# Substitutions in a nanobody designed against a DUF6314 protein

The target is a DUF6314 domain-containing protein from Alphaproteobacteria.

Target sequence: MTLPQDIAEFVGDWLLDRVIDDRLAGQKLRAEGGATLRRSESGLTYDEQVTLFMPGQPPFHGTRRYLWRPGPGGIAIHFEDGRFFHHLTLGQAEPGDHHDCPPDSYDARYDFGRWPLWRVRWSVNGPRKDYEMVTDFRRR

Starting nanobody, numbered sequentially along the chain rather than by an antibody scheme: QVQLVETGGGLVQPGGSLRLSCTASGFTVGLYDMTWYRQAPGKQRELVAVINSPDNSINYTDSVRGRFTISRDNTKNMVYLQMNSLKPEDTAVYYCNVKRSDSWGQGTQVTVSS

A model of the two together, with the target as the first chain:
């Protein structure tokens, strides 16, 4: 089994496919696009651009950015403004982590069992959020 | 109680700009996914832009991509929509809301006309 051991193994361009099971709206949404992990002074910058397909509406265009920094046993992932988000433990096939951002909670589960194909699953729960988001990455 | 007041609408020529403001009270905008919707006469209300909590990720409908910018100021508890390169098709009443709320303010009218 080949697993990523180091943050540098993520550098480059990734294609992504995403499914969002939005339980409050009772609908499943699909997205597709790309992410670039690019070297920076303190680690990597993760930049994502996606097209989100919504039933009965024109497509939406989404962007997000995270800062990836080396940390003990893996990668510390931060929001664009520098606040800590969660930790990605490397050397495990299915690492997970939890992030509380009241009133909501975020649970991540990664899957590196088919590296360099990899998956992240977010389960998000709160008063106005109840969804599962699964993103599959493959090298461009 | 929770209130959202939209301001900044008006009459503008094609190619012009407007900045819409949404003043929130009764909750903290930074903790929620905040949206702008618009409704043109005879049409259903459509989602235009979203700014998500907690990562500040942003989504735009295709027709406004590259022209509109959503932002928020948590210290003032406000949400903004900067609208550039306005087209007649952007004519609508614009509403700010918390995502999934079915409670709507009065909105602010934007009219793009020569």
């Amino acid at each position: 089994m080949t697993l990523p051991q180091d943050i540098a193994e993520f550098v480059g361009d990734w294609l992504l496919d995403r499914v969002i099971d939005d339980r409050l709206a009772g609908q499943k949404l699909r997205a597709e696009g790309g992410a670039t992990l690019r070297r920076s002074e303190s680690g990597l910058t993760y930049d994502e651009q996606v097209t989100l397909f919504m039933p009965g509406q024109p497509p939406f265009h989404g962007t997000r950015r995270y800062l990836w920094r080396p940390g003990p046993g893996g990668i510390a992932i931060h929001f664009e403004d520098g606040r800590f988000f969660h930790h990605l433990t490397l050397g495990q096939a299915e690492p997970g982590d939890h992030h509380d951002c009241p009133p909501d909670s975020y649970d991540a589960r990664y899957d590196f069992g088919r590296w360099p194909l990899w998956r992240v699953r977010w389960s998000v729960n709160g008063p106005r959020k109840d969804y599962e988001m699964v993103t599959d990455f493959r090298r461009r | 109680q929770v209130q959202l007041v939209e301001t900044g609408g008006g009459l503008v020529q094609p190619g012009g700009s407007l900045r819409l403001s949404c003043t929130a009270s009764g909750f903290t905008v930074g903790l929620y996914d905040m949206t702008w919707y618009r409704q043109a006469p005879g049409k259903q209300r459509e989602l235009v832009a979203v700014i998500n909590s907690p990562d500040n990720s942003i989504n735009y409908t295709d027709s406004v991509r590259g022209r509109f910018t959503i932002s928020r100021d948590n210290t003032k508890n406000m949400v903004y929509l900067q609208m550039n390169s306005l087209k007649p098709e952007d004519t609508a009443v614009y509403y700010c809301n918390v995502k999934r709320s079915d409670s709507w303010g009065q909105g602010t009218q934007v009219t793009v006309s020569s």

Every structure and outcome here is computed; none is measured.

## Trial 1: K99E

Consider K99E, in the binder's CDR3. Relative to the starting design, predicted affinity is greatly lowered.

Lys99 only grazes the target's Arg128, yet with glutamate in its place the binder cannot be placed on the target with confidence. The substitution reverses a charge, but so slight a contact does not explain so large an effect. The starting design remains the best design so far.

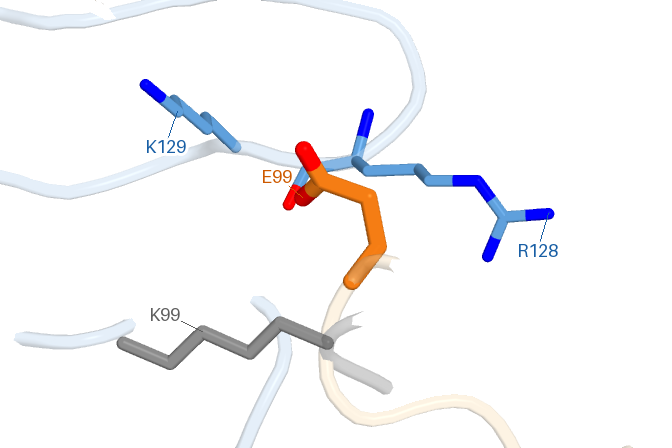
K99E, laid onto the earlier design's pose, near target Arg128 and Lys129, with the old side chain gray, the new one orange and target residues blue. Here and below, any dashes link polar atoms that lie close in one sampled model; the discussion ignores those that don't recur across predictions.

## Trial 2: Y32N, P54I and R100A

Summary for Y32N, P54I and R100A together: a large predicted setback.

Each of the original residues contacts the target. In CDR1, Tyr32 rests against the target's Pro103 and Arg128. In CDR2, Pro54 nestles among the target's Phe79, Cys101 and Tyr106, while its backbone hydrogen-bonds to Arg83. In CDR3, Arg100 forms a salt bridge with the target's Asp22 and lies against Leu24.

The variant has no reliable binding pose. With all three loops altered at once, we cannot assign the damage to one substitution, and none is kept.

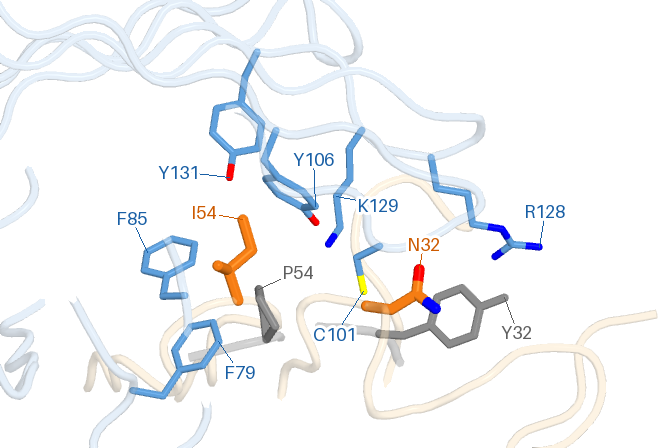
P54I and Y32N, with target residues including Phe79, Cys101, Tyr106 and Arg128.

## Trial 3: N52M, I58R and D102N

Next we look at N52M, I58R and D102N. The prediction is that together they enhance binding.

Binder positions 52, in CDR2, and 102, in CDR3, make no steady contact with the target before or after. At CDR2 position 58, isoleucine offers a backbone-to-backbone hydrogen bond with the target's Thr63. Arginine preserves that bond and adds a salt bridge to the target's Glu80.

A long, positively charged side chain suits a position within reach of a carboxylate, so the new bridge is a plausible source of the gain, although this trial does not isolate it. All three substitutions are carried forward into the best design so far.

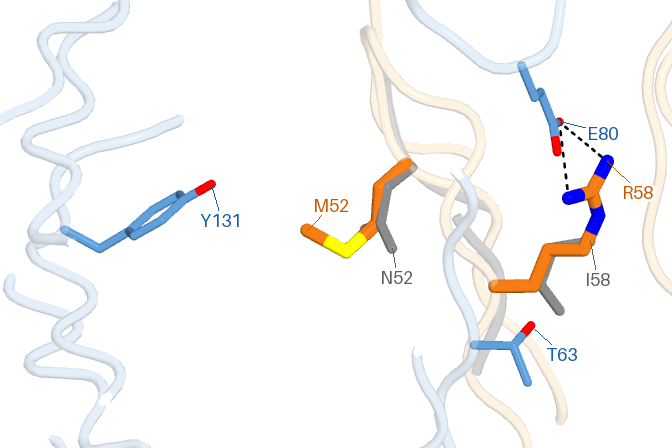
I58R and N52M, with target Thr63, Glu80 and Tyr131.

## Trial 4: K99E

Consider K99E again, now on the design from trial 3. Relative to the best design so far, predicted affinity is essentially unchanged.

The faint contact of Lys99 with the target's Arg128 disappears, and Glu99 finds no steady partner. Elsewhere, the binder's Asn56 gains a hydrogen bond to the target's Glu80, while its Arg100 loses the salt bridge to Asp22. These changes may offset each other.

Compare trial 1: the same substitution can fare very differently in another background, perhaps because the improved design tolerates more disturbance. Lys99 stays.

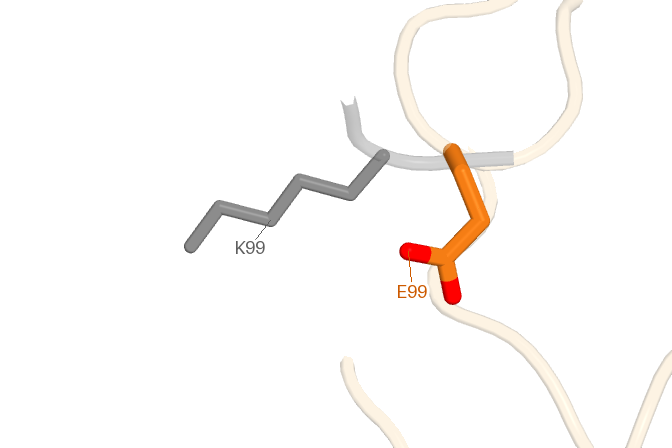
K99E, with no target residue close enough to be drawn.

## Trial 5: D33W

Summary for D33W, in CDR1: a predicted setback.

Asp33 forms a salt bridge with the target's Lys129. Tryptophan gives this up and leans against the target's Tyr131. CDR2 adjusts too: the binder's Ser53 loses its backbone hydrogen bond to Tyr106 and gains a hydrogen bond to Lys129, Ser57 bonds to the backbone of Thr63, and Asn59 settles against Phe60.

The new contacts apparently do not repay what is lost, which suggests that a small acid suits the neighborhood of Lys129 better than a bulky ring. Asp33 is retained.

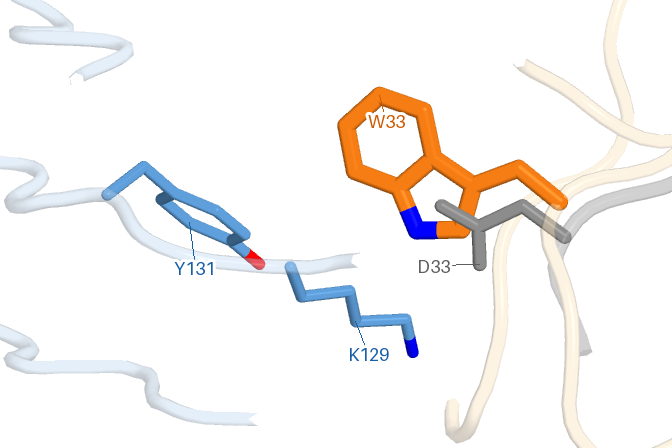
D33W, with target Lys129 and Tyr131.

## Trial 6: N56S

We turn to N56S, in CDR2. The prediction is that it enhances binding.

Asparagine and serine both merely brush the target's Glu80, so the contacts do not explain the improvement. The smaller side chain may fit more easily in this stretch of the loop, but that is conjecture. Ser56 joins the best design so far.

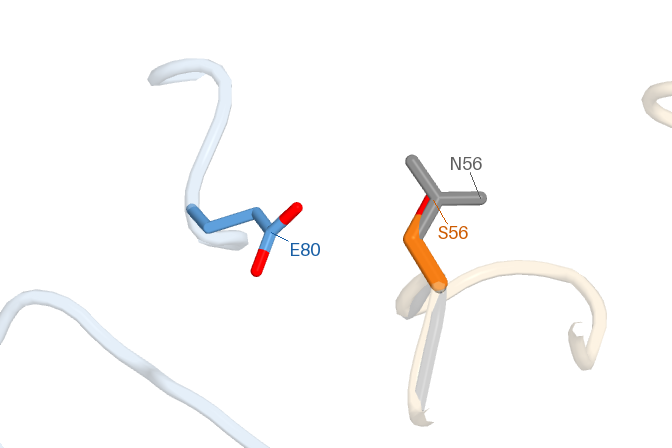
N56S, with target Glu80.

## Trial 7: R100Y

Consider R100Y, in CDR3. Relative to the best design so far, predicted affinity is lowered.

Arg100 pairs its charge with the target's Asp22 and lies against Leu24. Tyrosine still reaches Asp22, through a hydrogen bond, and contacts both Leu24 and Ala25. However, the charge pairing is gone, as is a backbone hydrogen bond that the binder's Lys99 makes to the target's Arg128 in the best design so far.

Extra nonpolar contact seems a poor exchange for these polar interactions. We keep Arg100.

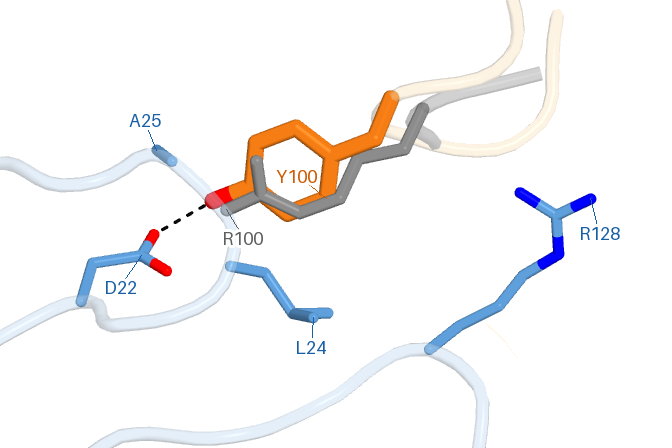
R100Y, with target Asp22, Leu24, Ala25 and Arg128.

## Trial 8: P54S

Summary for P54S, in CDR2: a large predicted setback.

The variant yields no trustworthy pose. Proline fits its nonpolar ring against the target's Phe79, Cys101 and Tyr106, and it also restricts the backbone that hydrogen-bonds to Arg83. Serine is smaller, polar and more flexible, so it probably supplies neither the fit nor the loop shape. Pro54 stays.

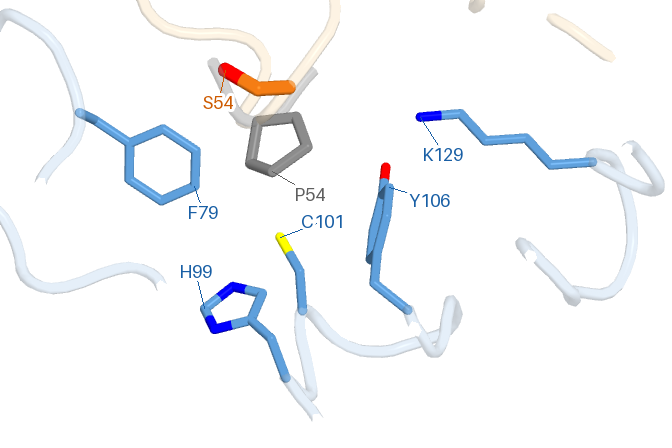
P54S, with target residues including Phe79, Cys101 and Tyr106.

## Trial 9: P54R

Now we look at P54R. The prediction is that it sharply reduces binding.

Again the binder has no dependable placement. Arginine brings a long, charged side chain to the largely aromatic patch of the target that proline occupies. Since a small polar residue and a large charged one both do badly, the likely requirement is proline's compact, rigid, nonpolar shape. The substitution is dropped.

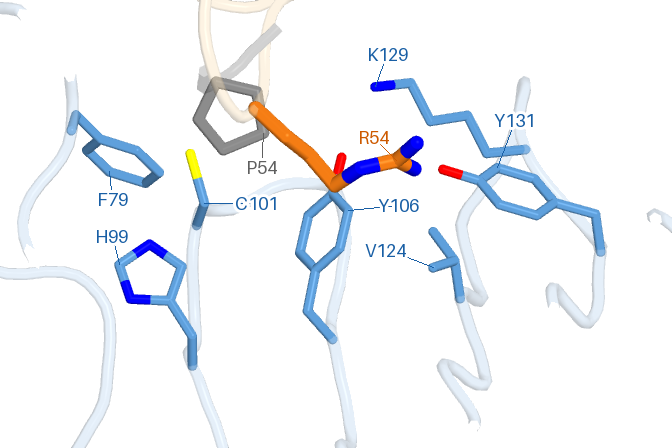
P54R, laid onto the earlier design's pose, with target residues including Phe79, Cys101, Tyr106 and Lys129.

## Trial 10: R58P

Consider R58P, in CDR2. Relative to the best design so far, predicted affinity is greatly lowered.

Arg58 engages the target's Thr63 through its backbone and Glu80 through its side chain. With proline, no convincing pose emerges. Proline has no charge, lacks a backbone NH and fits poorly into paired strands.

Isoleucine, also uncharged, supports a pose in the starting design, so disruption of the backbone pairing is the likelier cause. Arg58 is retained.

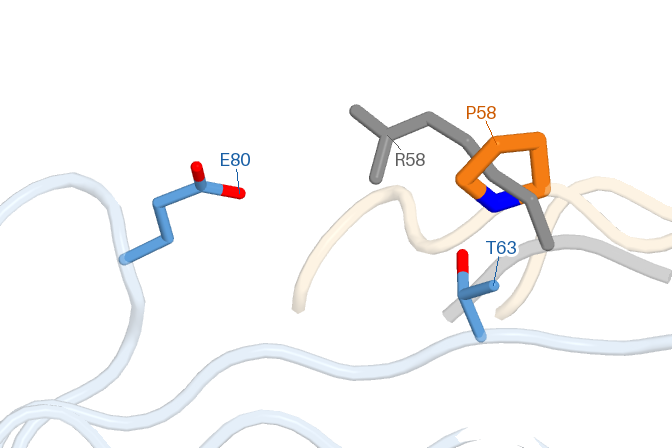
R58P, with target Thr63 and Glu80.

## Trial 11: S56K

Summary for S56K, in CDR2: a large predicted setback.

Where Ser56 only skims the target's Glu80, lysine lies against it and forms a salt bridge with Asp81. The binder's Ser57 also gains a hydrogen bond to the backbone of the target's Thr63, while its Lys99 loses the backbone bond to Arg128.

These contacts look mostly favorable and do not account for the size of the drop. The lesson is that a new salt bridge does not guarantee a better design. Ser56 stays.

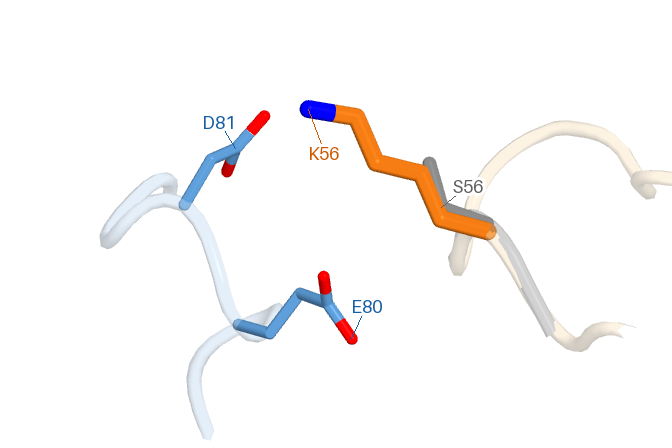
S56K, with target Glu80 and Asp81.

## Trial 12: N59F

We next examine N59F, in CDR2. The prediction is that it leaves binding about the same.

Asn59 sits against the target's Gly62. Phenylalanine keeps that contact and extends to the target's Leu52, while the binder's framework residue Asp62 stops resting against the target's Pro59. There appears to be room for a ring here, but filling it brings no net benefit. The substitution is not adopted.

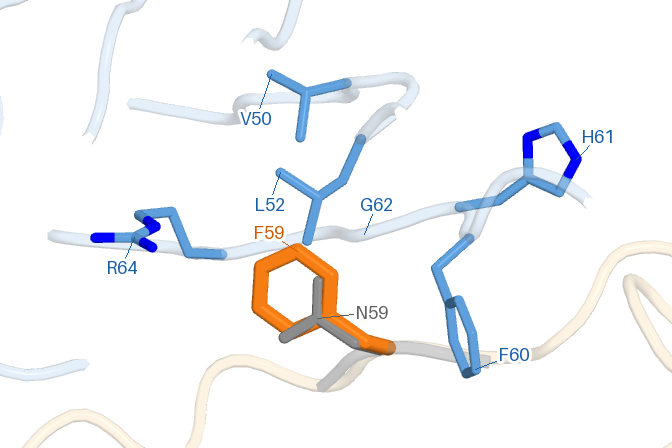
N59F, with target residues including Leu52, Phe60 and Gly62.

## Trial 13: D55L

Consider D55L, in CDR2. Relative to the best design so far, predicted affinity is greatly lowered.

Asp55 forms a salt bridge with the target's Arg64, hydrogen-bonds to Tyr66, and fits against the rings of Tyr66 and Phe79. The leucine variant cannot be positioned with confidence.

Leucine has roughly the branched shape of aspartate but can make neither polar interaction. Despite its aromatic neighbors, this site seems to call for a carboxylate, and Asp55 is kept.

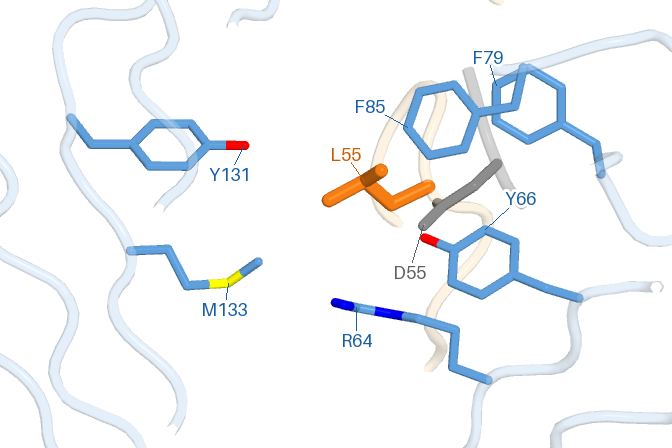
D55L, with target residues including Arg64, Tyr66 and Phe79.

## Trial 14: S101A

Summary for S101A, in CDR3: a neutral change in the prediction.

Ser101 makes only glancing contact with the target's Arg128, and alanine makes no steady contact. The binder's Arg100 also loses touch with the target's Leu24. Neither that contact nor the serine hydroxyl appears to matter much. With nothing gained, Ser101 stays.

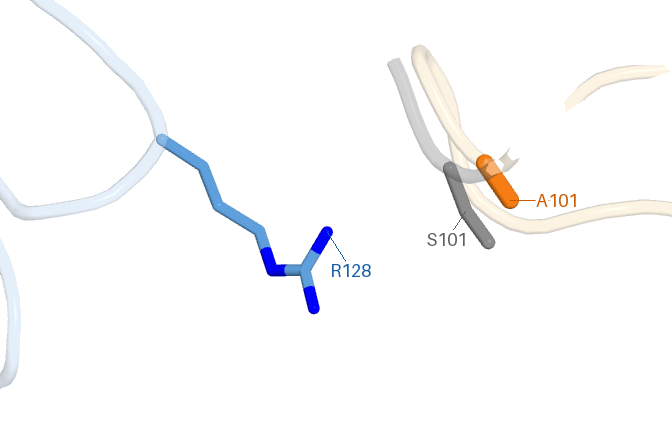
S101A, with target Arg128.

## Trial 15: D55M

We return to CDR2 with D55M. The prediction is that it reduces binding.

Methionine lies against the target's Tyr66, Phe79 and Tyr106, but gives up aspartate's salt bridge to Arg64 and hydrogen bond to Tyr66. The binder's Ser57 picks up a hydrogen bond to Arg64. Farther away, its Val98 and Lys99 lose their interactions with the target's Arg128, and its Asp62 no longer rests against Pro59.

Methionine's flexibility may explain why it fares less badly than leucine. Both results suggest that nonpolar contact cannot replace the acid, so Asp55 remains.

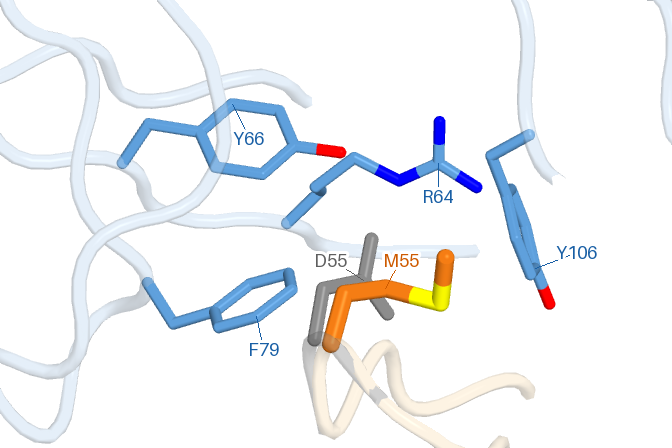
D55M, with target Arg64, Tyr66, Phe79 and Tyr106.

## Trial 16: R100N

Consider R100N, in CDR3. Relative to the best design so far, predicted affinity is lowered.

Short, neutral asparagine loses the salt bridge to the target's Asp22 and only brushes Leu24 and Arg128. The backbone bond from the binder's Lys99 to Arg128 goes too, as does the close fit of the binder's Asp62 against Pro59.

Together with the tyrosine result, this suggests that arginine both reaches Asp22 and helps hold CDR3 against the target. Arg100 stays.

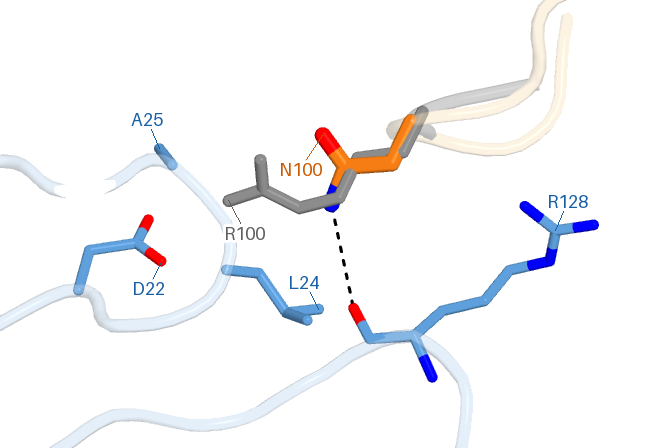
R100N, with target Asp22, Leu24, Ala25 and Arg128.

## Trial 17: L31V, D33G and R100K

Summary for L31V, D33G and R100K together: a predicted setback.

In CDR1, Leu31 grazes the target's Pro102, Pro103 and Asp104, whereas valine sits more firmly against Pro103. Gly33 has no side chain to pair with the target's Lys129. In CDR3, Lys100 keeps the positive charge but loses the contacts with Asp22 and Leu24, and only skims Arg128. The binder's Ser53 also loses its backbone bond to Tyr106, and its Asp62 loses both backbone bonding and close contact with Pro59.

The lost salt bridges are plausible causes, consistent with earlier trials, but their effects cannot be separated. None of these substitutions is kept.

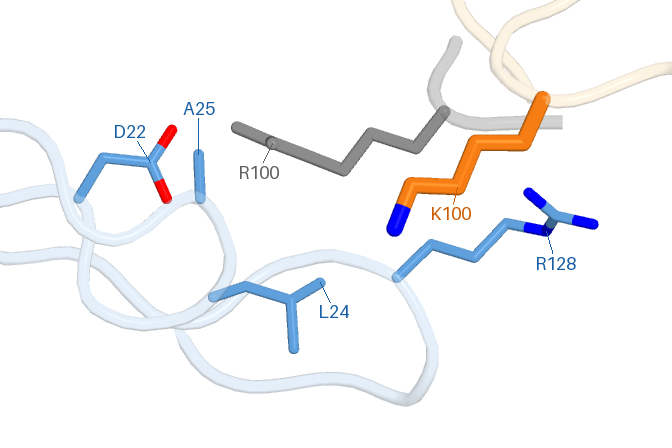
R100K, with target Asp22, Leu24, Ala25 and Arg128.

## Trial 18: L31K, S56N and R58K

Here we look at L31K, S56N and R58K. The prediction is that together they leave binding about the same.

In CDR1, Lys31 rests against the target's Pro103, which leucine only grazes. In CDR2, Asn56 brushes the target's Glu80 just as serine does, and Lys58 preserves both the backbone bond to Thr63 and the salt bridge to Glu80.

Lysine thus appears able to stand in for arginine at position 58. Since trial 6 favors serine over asparagine, the neutral total may hide opposing effects. The best design so far is unchanged.

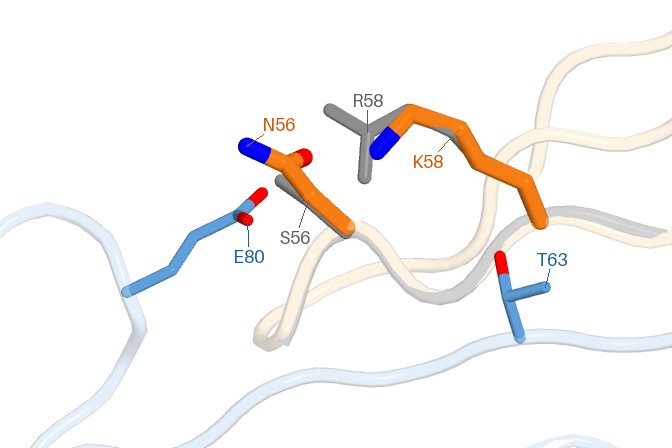
R58K and S56N, with target Thr63 and Glu80.

## The resulting design

The best design overall comes from trial 6 and carries N52M, N56S, I58R and D102N. It is predicted to bind far better than the starting design, and its interface is modelled with confidence.

Final sequence: QVQLVETGGGLVQPGGSLRLSCTASGFTVGLYDMTWYRQAPGKQRELVAVIMSPDSSRNYTDSVRGRFTISRDNTKNMVYLQMNSLKPEDTAVYYCNVKRSNSWGQGTQVTVSS

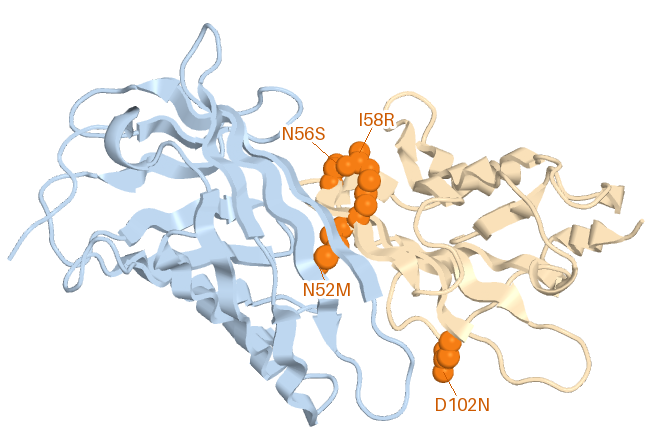
The whole final complex, with the target pale blue, the binder pale orange and the side chains that differ from the start shown as orange spheres.

## What this target wants from a binder

The predictions favor an interface centered on CDR2. The binder's Pro54 supplies a compact ring against the target's Phe79, Cys101 and Tyr106, and its Asp55 supplies a carboxylate for Arg64 and Tyr66. Position 56 does best with small serine. Position 58 favors arginine, or probably lysine, to reach the target's Glu80.

Backbone pairing extends this contact into the framework: the binder's Arg58, Tyr60 and Asp62 bond to the target's Thr63, His61 and Pro59, respectively. The binder's Leu47 and Thr61 lie against the target's Phe60, and its Arg65 bonds to His61, although these framework positions are not varied here.

In the other loops, the predictions favor Asp33 opposite the target's Lys129 and Arg100 opposite its Asp22, with the binder's Tyr32, Val98 and Lys99 gathered around Arg128. Binder positions 59 and 101 appear more tolerant.

The predictions argue against replacing Pro54, putting proline at position 58 or lysine at position 56, and trading the charged side chains at positions 33, 55 and 100 for uncharged ones, even when the replacement touches more of the target.